User: I have a 64-residue minibinder against prefoldin subunit 2 from Pristionchus, and I want to learn what improves its predicted binding.
Target: MTDTKAADDQKAIVEHFQKLRDEQASVVSEISRVEEEIREFDRVLKLLNELDGDRTCHHLVSDSLVEMKVKEIVPFLTNNHNMLSQLKDSLNENLVVKGKELNAHKEKHNIRFITEKEAMAMRQQQLDVQGKK
Starting design: SNEMAEIYIRAARLMRGGLSPEQKEILDEMVDELKTKDLTEEEMVKLMKKKLEMMREVKRRNAQ

Here is the predicted structure of the unmutated complex.
């Protein structure tokens, strides 16, 4: 009972640490997605800037095509690009915050990075205690 | 031409994230045709208008 409760408390601490790491990874994934989208806007803008500004083409807006001149499309795409850049900056700030939360939790509970072998040994030890009851 | 096809393919990719699975299939078909067929600019516009109308129909059905 007492040893089982102490093991459960350590497990909860490690699980919370892993949750924070998963949240950090999620932020990293979102940054990657936003960076890819920024690159797509950059590529489209590069191609449009090679065209005559007075040339008529079509702009994909939501679920519609709008006939517009190139010089009129560029500001819309530039605005979207700028909004994504601001989102990226906010996500990078959130990533810094998540890093600080991870370090604080690690320091509070004296968590060290464990090897895969150590994790497997701990898992086997828990199974042995449960199975031998 | 190829430059206009590339512009439209990349623009389509930018709008993809907000779509339902059925709408994504329609958009992906549009992108594949833009990539593989040697379409004139007028044919590209016609194709895109057709596919976007199909996507609007899907949205309307799902809203009912």
């Amino acid at each position: 009972m007492t040893d089982t409760k102490a093991a459960d408390d350590q497990k909860a601490i490690v699980e919370h640490f892993q949750k924070l790491r998963d949240e950090q990874a999620s932020v990293v994934s979102e940054i990657s997605r936003v960076e890819e989208e920024i690159r797509e806007f950059d590529r489209v803008l590069k191609l449009l800037n090679e065209l005559d500004g007075d040339r008529t083409c079509h702009h994909l807006v939501s679920d519609s095509l709008v006939e517009m001149k190139v010089k009129e499309i560029v500001p819309f795409l530039t605005n979207n690009h700028n909004m994504l850049s601001q989102l990226k900056d906010s996500l990078n700030e959130n990533l810094v915050v998540k890093g600080k939360e991870l370090n604080a939790h690690k320091e509070k509970h004296n968590i060290r990075f464990i090897t895969e072998k150590e994790a497997m040994a701990m898992r086997q030890q828990q199974l042995d205690v449960q199975g031998k009851k | 031409s190829n430059e206009m096809a590339e512009i439209y393919i990349r623009a389509a990719r930018l709008m993809r994230g907000g779509l339902s699975p059925e709408q994504k299939e329609i958009l992906d078909e549009m992108v594949d045709e833009l990539k593989t067929k040697d379409l004139t600019e007028e044919e590209m516009v016609k194709l895109m208008k057709k596919k976007l109308e199909m996507m609007r129909e899907v949205k309307r059905r799902n809203a009912q």
How does it sit?

Reply: Two of its helices do the work. Helix 1 (residues 3 to 15 or so) lies mainly along target helix residues Glu37 to Glu50. There Ile7 covers target Leu47 and Leu48, Leu14 touches Glu37, Glu40 and Phe41, and Arg10 forms a salt bridge with Glu40 while sitting close to Arg43, which has the same charge. Glu3 lies near target Glu50, also a like charge. The Tyr8 side chain hydrogen-bonds to the backbone of His58. Helix 3 runs over the target's strands and nearby loops: Glu41 forms a salt bridge with Arg55, Val45 meets His58, and Met48 and Leu52 cover Leu65 and its neighbours. Everything here, structures and binding effects alike, is computed; nothing has been measured, so whether any version really binds is unknown.

User: I'd welcome your opinion on the first step: do methionine 48 to isoleucine and leucine 52 to serine, both in helix 3, push the predicted affinity of the binder up or down?

Reply: Down, by prediction, so the starting design remains the template. Ile48 still touches target Leu65, as Met48 does. Leu52 covers Leu60, Asp63, Ser64 and Leu65, whereas Ser52 keeps only a side-chain hydrogen bond to the backbone of Asp63. A likely reason is that small, polar serine gives up greasy contact that one hydrogen bond doesn't repay, though the two mutations aren't separated.

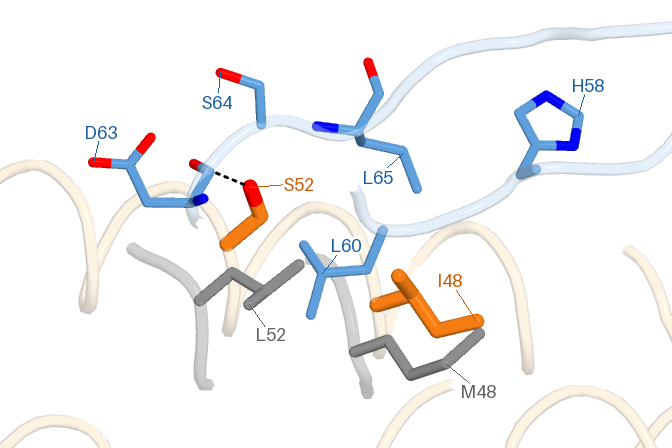
Methionine 48 to isoleucine and leucine 52 to serine beside target His58, Leu60, Asp63, Ser64 and Leu65, with the old side chains in gray, the new ones in orange and the target in blue. Each close-up shows one of several predicted models, with close polar atoms joined by dashes; only those that persist from model to model count as bonds in the text.

User: Categorise the next step, glutamate 3 to tyrosine at the start of helix 1 plus leucine 52 to methionine in helix 3: is it predicted to be affinity-enhancing, affinity-reducing, or affinity-neutral?

Reply: Affinity-enhancing, according to the model, and this pair becomes the new template. Glu3 sits near target Glu50, a like charge. Tyr3 instead lies against Leu47 and Leu51, and its side chain hydrogen-bonds to the backbone of Leu47. Met52 keeps Leu60, Asp63 and Ser64 but loses Leu65. The contacts suggest that swapping a poorly matched charge for an aromatic ring helps, but the pair is only tested together.

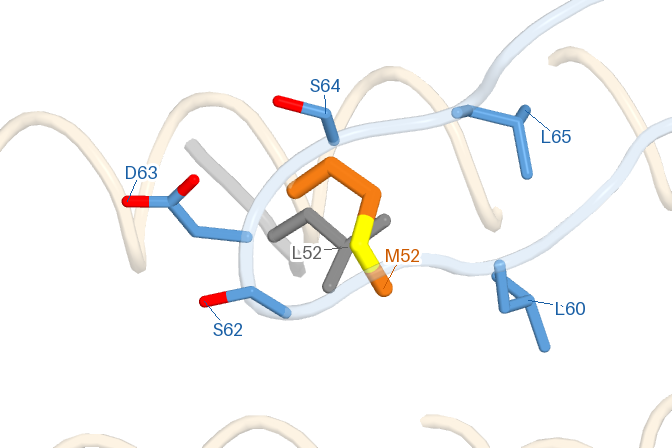
Leucine 52 to methionine, near target Leu60, Ser62, Asp63, Ser64 and Leu65.

User: Is a variant with tyrosine 3 to phenylalanine, arginine 13 to alanine and glutamate 41 to phenylalanine worth synthesizing if my goal is tighter predicted binding?

Reply: No, it probably binds far worse, and the template stands. In the template, Tyr3 holds Leu47 and Leu51, Arg13 in helix 1 only grazes target Glu40, and Glu41 in helix 3 pairs with Arg55. For the variant, the model can't settle on a trustworthy placement, so no new contacts can be read. Losing the charge that pairs with Arg55 may contribute, but three mutations at once leave the cause open.

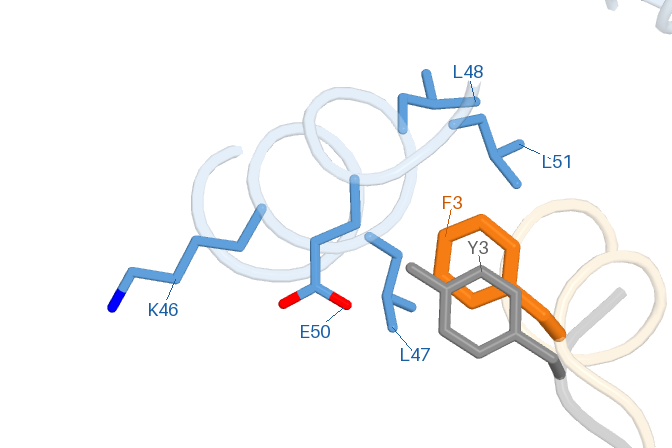
Tyrosine 3 to phenylalanine, laid onto the template's pose, near target Lys46, Leu47, Leu48, Glu50 and Leu51.

User: Would you expect tyrosine 3 to arginine together with valine 45 to leucine, in helices 1 and 3, to move affinity up or down?

Reply: Down, on the computed ranking; the template is unchanged. Tyr3 gives up Leu47 and Leu51, and Arg3 forms a salt bridge with target Glu37 instead. Val45 leaves His58, while Leu45 touches Asn79, Asn80 and Met83. The whole binder settles in a different pose, so these aren't like-for-like swaps. One plausible reading is that the new salt bridge doesn't make up for the lost greasy contact of the ring.

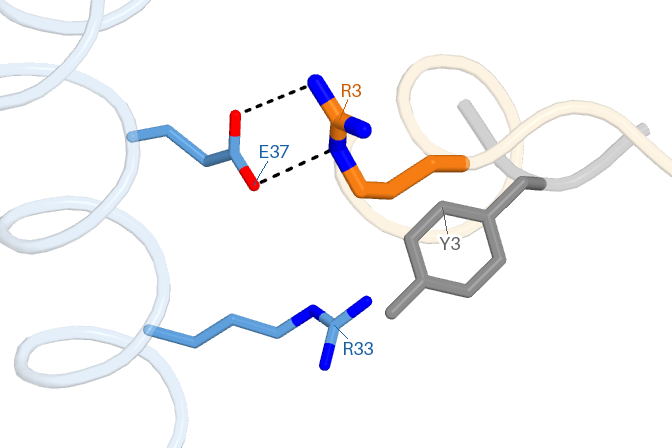
Tyrosine 3 to arginine near target Arg33 and Glu37, with the old binder laid onto the new pose.

User: Categorise isoleucine 7 to methionine with alanine 11 to leucine, both in helix 1: does the model call it affinity-enhancing, affinity-reducing, or affinity-neutral?

Reply: Affinity-reducing, the predictions say, so the template stays. The contacts don't explain it well. Met7 keeps target Leu47 and Leu48 and adds Cys57. Leu11 presses on Val44 and Leu60, which Ala11 only skims. The one listed loss is Tyr8's contact with Cys57. Larger side chains can disturb their neighbours, but that's a guess, and neither mutation can be blamed alone.

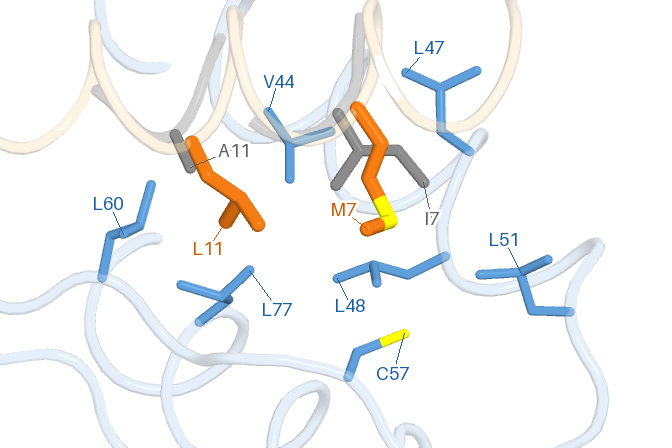
Isoleucine 7 to methionine and alanine 11 to leucine, among target Val44, Leu47, Leu48, Leu51, Cys57, Leu60 and Leu77.

User: Is the variant carrying glutamate 6 to isoleucine and leucine 14 to isoleucine, again in helix 1, worth making if I'm after a better predicted affinity?

Reply: No, it's expected to bind worse, and the template holds. Glu6 rests against target Leu47, while Ile6 only brushes it. Ile14 touches the same Glu40, Phe41 and Val44 as Leu14. Met4 also loses Arg55. So the visible cost is thinner contact around positions 4 and 6, and nothing at position 14 accounts for the drop.

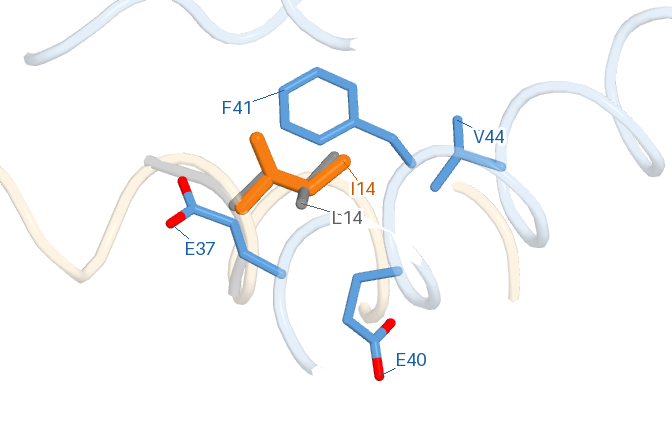
Leucine 14 to isoleucine, facing target Glu37, Glu40, Phe41 and Val44.

User: What about tyrosine 8 to phenylalanine and leucine 14 to phenylalanine in helix 1, with lysine 59 to tyrosine near the end of helix 3: predicted affinity up or down?

Reply: Down, and by a large predicted margin; the template doesn't change. Tyr8 touches Cys57 and His58 and hydrogen-bonds to the backbone of His58, while Phe8 has no hydroxyl and ends up on Val44. Phe14 leaves Glu40, Phe41 and Val44 for Glu72, Ile73 and Phe76. Tyr59 gains Asp63 and Leu65, where Lys59 only grazes Asp63. The binder has shifted its pose, perhaps partly because the bulky Phe14 doesn't fit where Leu14 did.

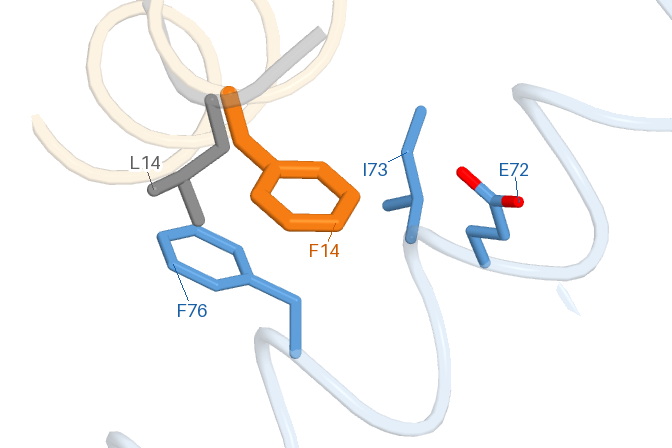
Leucine 14 to phenylalanine near target Glu72, Ile73 and Phe76, with the old binder laid onto the new pose.

User: Categorise leucine 14 to aspartate in helix 1 plus methionine 52 to valine in helix 3: enhancing, reducing, or neutral for predicted affinity?

Reply: Affinity-reducing, as modelled, and the template remains. Leu14 covers Glu40, Phe41 and Val44; Asp14 keeps only Phe41 and hydrogen-bonds to Asn80. Met52 reaches Leu60, Asp63 and Ser64, but the shorter Val52 reaches only Ser64. Tyr3 also loses its hydrogen bond to the Leu47 backbone, while Glu6 gains a salt bridge with target Arg43. The likely cost is lost greasy contact at both mutated positions, in shares that can't be divided.

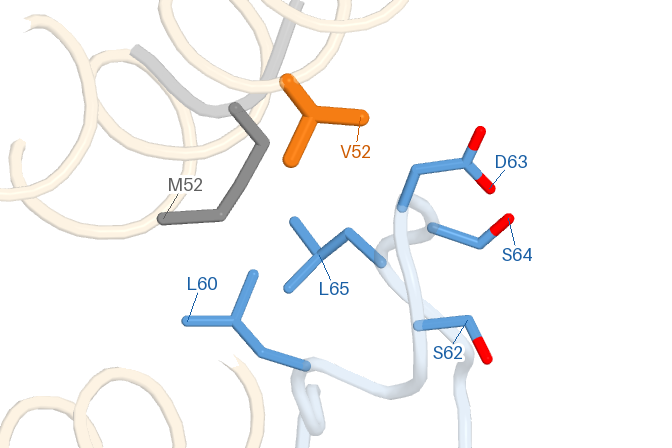
Methionine 52 to valine, beside target Leu60, Ser62, Asp63, Ser64 and Leu65.

User: If I want stronger predicted binding, is it worth synthesizing glutamine 23 to arginine in helix 2 with glutamate 41 to aspartate and methionine 52 to lysine in helix 3?

Reply: Probably not; predicted binding looks about the same, so the template is kept. Gln23 has no steady contact, while Arg23 forms a salt bridge with target Asp63 and hydrogen-bonds to its backbone. Against that, the shorter Asp41 only skims Arg55, losing Glu41's salt bridge, and Lys52 trades Leu60, Asp63 and Ser64 for Leu65. Gains and losses may cancel, but the trio can't show how much each counts.

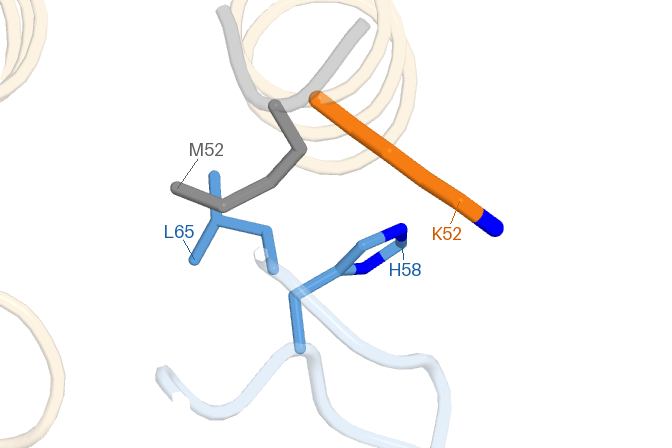
Methionine 52 to lysine near target His58 and Leu65, with the old binder laid onto the new pose.

User: In your opinion, do tyrosine 8 to phenylalanine and leucine 14 to isoleucine, both in helix 1, raise or lower the binder's predicted affinity?

Reply: They lower it, with a large predicted drop, so the template stays put. Phe8 still rests on His58 but loses Cys57 and the hydrogen bond to the His58 backbone. Ile14 keeps all of Leu14's contacts: Glu40, Phe41 and Val44. The visible loss is therefore at position 8, which suggests the tyrosine hydroxyl matters, though the pairing stops short of proving it.

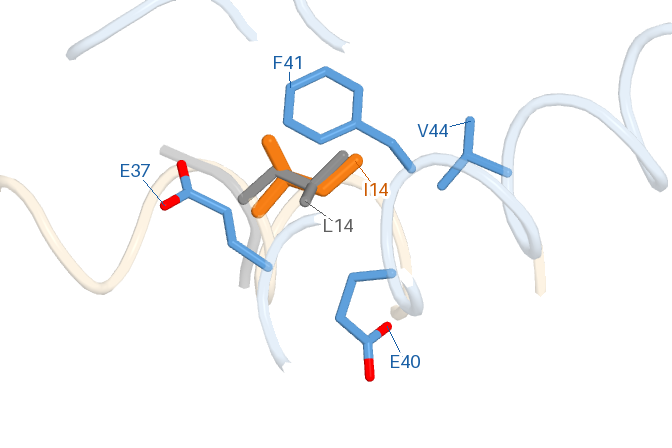
Leucine 14 to isoleucine, next to target Glu37, Glu40, Phe41 and Val44.

User: Categorise glutamate 6 to lysine and tyrosine 8 to lysine, two helix 1 mutations: predicted to be affinity-enhancing, affinity-reducing, or affinity-neutral?

Reply: Affinity-reducing, strongly so in the predictions, and the template is retained. Lys8 still hydrogen-bonds to the backbone of His58 but no longer covers Cys57 and His58 as Tyr8 does. Lys6 merely brushes Leu47, which Glu6 rests against. Since the hydrogen bond survives, the loss of the aromatic ring is a reasonable suspect, with the change at position 6 as a possible partner.

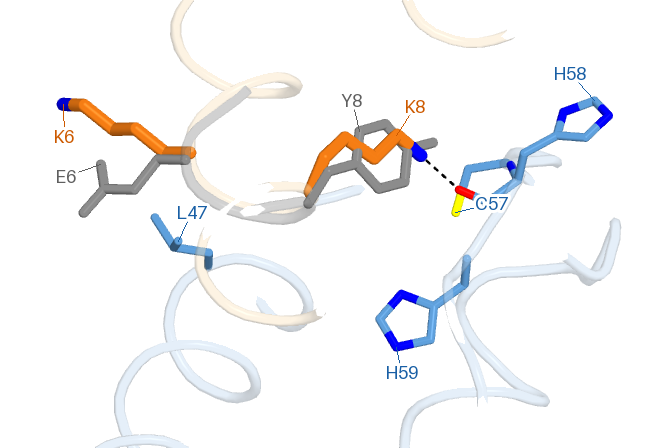
Glutamate 6 to lysine and tyrosine 8 to lysine, around target Leu47, Cys57, His58 and His59.

User: Is it worth synthesizing tyrosine 3 to phenylalanine and alanine 11 to leucine in helix 1 with lysine 46 to glutamate in helix 3, if a higher predicted affinity is the goal?

Reply: Yes, likely worth it: binding is predicted to improve, and this trio becomes the new template. Phe3 gives up Tyr3's hydrogen bond but covers Leu47, Glu50 and Leu51. Leu11 fills in against Val44, Leu60 and Leu77, where Ala11 makes only slight contact. Residue 46 has no steady contact with the target before or after. The added greasy surface at position 11 is the clearest gain, though the mutations aren't tested apart.

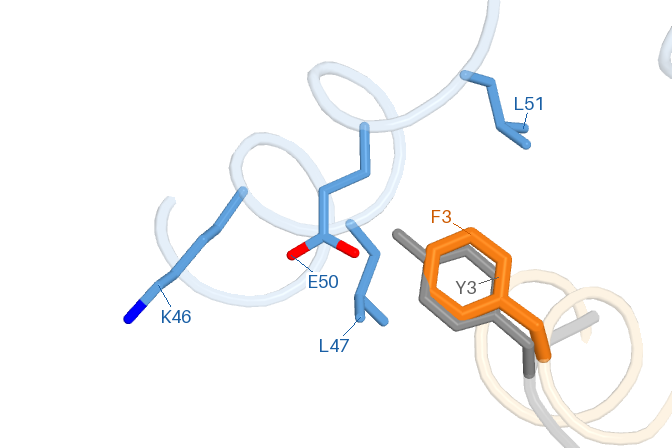
Tyrosine 3 to phenylalanine, near target Lys46, Leu47, Glu50 and Leu51.

User: On this template, which way does predicted affinity go with arginine 10 to glycine in helix 1 and methionine 55 to leucine in helix 3?

Reply: Up, by prediction, and the pair is carried forward as the new template. That's surprising at first, because Arg10 has a salt bridge with target Glu40 and Gly10 only skims Glu40, Arg43 and Val44. But Arg10 also sits close to Arg43, a like charge. With it gone, Glu6 forms a salt bridge with Arg43, and Arg13 moves onto Glu40. Relief of that repulsion may explain the gain. Residue 55 stays marginal, grazing Asp63 before and Ser62 and Asp63 after.

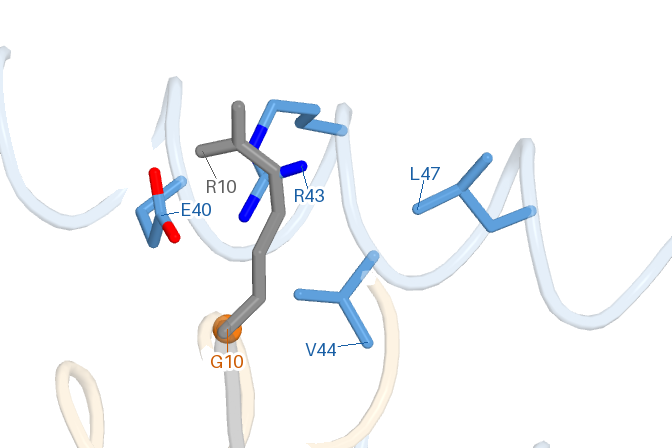
Arginine 10 to glycine, facing target Glu40, Arg43, Val44 and Leu47.

User: Categorise this helix 1 trio: phenylalanine 3 to tyrosine, leucine 11 to alanine and leucine 14 to aspartate. Does it enhance, reduce, or leave alone the predicted affinity?

Reply: Affinity-reducing, with a large computed loss, so the template stays. Phe3 covers Leu47, Glu50 and Leu51; Leu11 covers Val44, His59, Leu60 and Leu77; Leu14 covers Glu40 and Phe41. The model finds no reliable placement for the variant, so its own contacts can't be described. Shrinking one greasy side chain and charging another probably weakens helix 1's hold, but the share of each mutation is unknown.

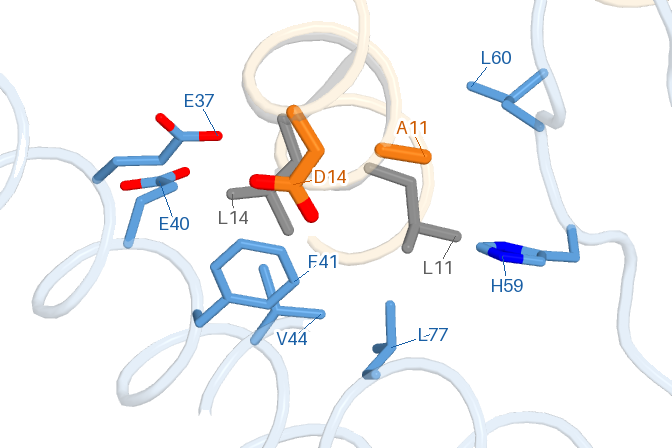
Leucine 11 to alanine and leucine 14 to aspartate, laid onto the template's pose near target Glu37, Glu40, Phe41, Val44, His59, Leu60 and Leu77.

User: Would leucine 11 to phenylalanine and arginine 13 to phenylalanine in helix 1, plus leucine 19 to valine in the loop after it, be worth synthesizing to strengthen the predicted binding?

Reply: Probably not; the predicted binding is about unchanged, and the template is kept. Phe11 still covers Val44, His59 and Leu60, swapping Leu77 for His58 and Ile73. Phe13 touches Glu36 and Glu40, where Arg13 touches Glu40 but lies close to Arg43, a like charge. Val19 loses Leu19's faint contact with Ser62, and Ile7 loses Leu51. Position 11 seems to accept either large greasy side chain, at least in this company.

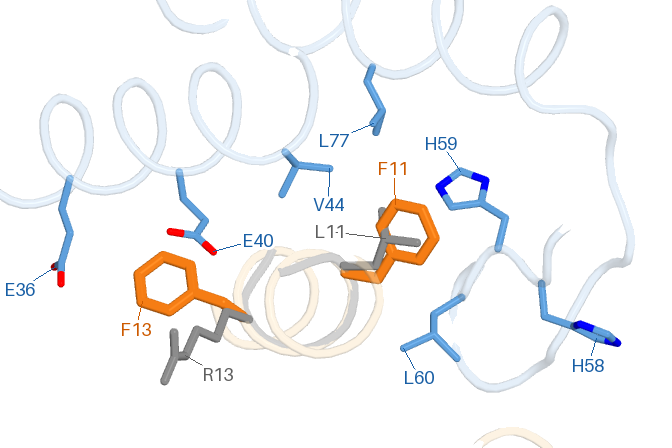
Leucine 11 to phenylalanine and arginine 13 to phenylalanine, by target Glu36, Glu40, Val44, His58, His59, Leu60 and Leu77.

User: Do tyrosine 8 to serine in helix 1 and valine 45 to glutamate in helix 3 push predicted affinity up or down?

Reply: Down, and far down in the predictions; the template is unchanged. Ser8 has no steady contact with the target, so Tyr8's cover over Cys57 and His58 and its hydrogen bond both vanish. Glu45 still touches His58 and adds a hydrogen bond to it. Leu11 and Met48 each lose Leu60. The small serine leaves the clearest gap, although the effect of Glu45 isn't isolated.

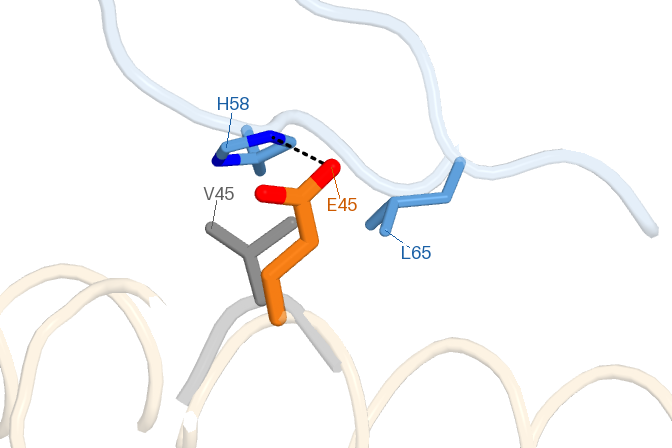
Valine 45 to glutamate, near target His58 and Leu65.

User: Categorise tyrosine 8 to arginine and leucine 14 to valine, both in helix 1: by prediction, affinity-enhancing, affinity-reducing, or affinity-neutral?

Reply: Affinity-reducing, again by a large predicted margin, so the template holds. Arg8 only grazes His58 and lacks Tyr8's hydrogen bond and its contact with Cys57. Val14 touches the same Glu40 and Phe41 as Leu14. Elsewhere, Leu11 loses Leu60 and Glu41 loses its salt bridge with Arg55. The contacts point mostly to the missing tyrosine, without clearing Val14.

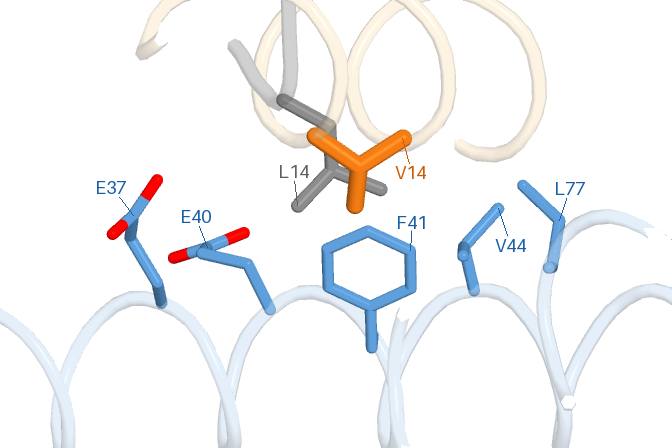
Leucine 14 to valine, with target Glu37, Glu40, Phe41, Val44 and Leu77.

User: Which design is the overall best, then?

Reply: The template set by arginine 10 to glycine and methionine 55 to leucine. It is predicted to bind far better than the starting design, and its modelled interface is confident.
Best design: SNFMAEIYIGLARLMRGGLSPEQKEILDEMVDELKTKDLTEEEMVELMKKKMEMLREVKRRNAQ

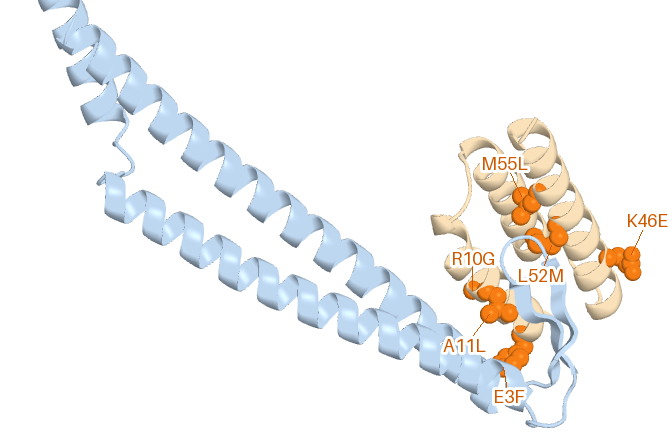
The whole complex, target in pale blue and binder in pale orange, with the side chains that differ from the starting design as orange spheres.

User: So what does this target want from a binder?

Reply: The predictions favor a greasy helix 1 with one well-placed tyrosine. Position 8 is the most consistent: every combination that replaces Tyr8, whether with phenylalanine, lysine, serine or arginine, ranks far worse. Keep both the ring over Cys57 and His58 and the hydroxyl that bonds to the His58 backbone.

At position 3, an aromatic side chain over Leu47 and Leu51 is favored over glutamate or arginine, but tyrosine and phenylalanine are never compared alone. Position 11 favors a large greasy side chain against Val44, His59 and Leu60; leucine appears in one losing pair and one winning trio, so its neighbours matter. Leucine is the safe choice at 14, since isoleucine, valine, phenylalanine and aspartate all appear only in losing combinations. At position 10, it looks wise to avoid a positive charge by Arg43, though that mutation came with another; a negative charge at position 6 can pair with Arg43.

On helix 3, Glu41 suits Arg55, and Val45 suits His58, though neither is tested alone. Position 52 favors a long, greasy side chain such as methionine over Leu60 and Asp63. Serine and valine there come with losses, while lysine breaks even only alongside a new salt bridge from position 23. Arg56, never varied, holds Asp63 in both the starting and best designs.

Above all, avoid trading greasy cover for a lone polar contact: in these predictions, that exchange rarely pays.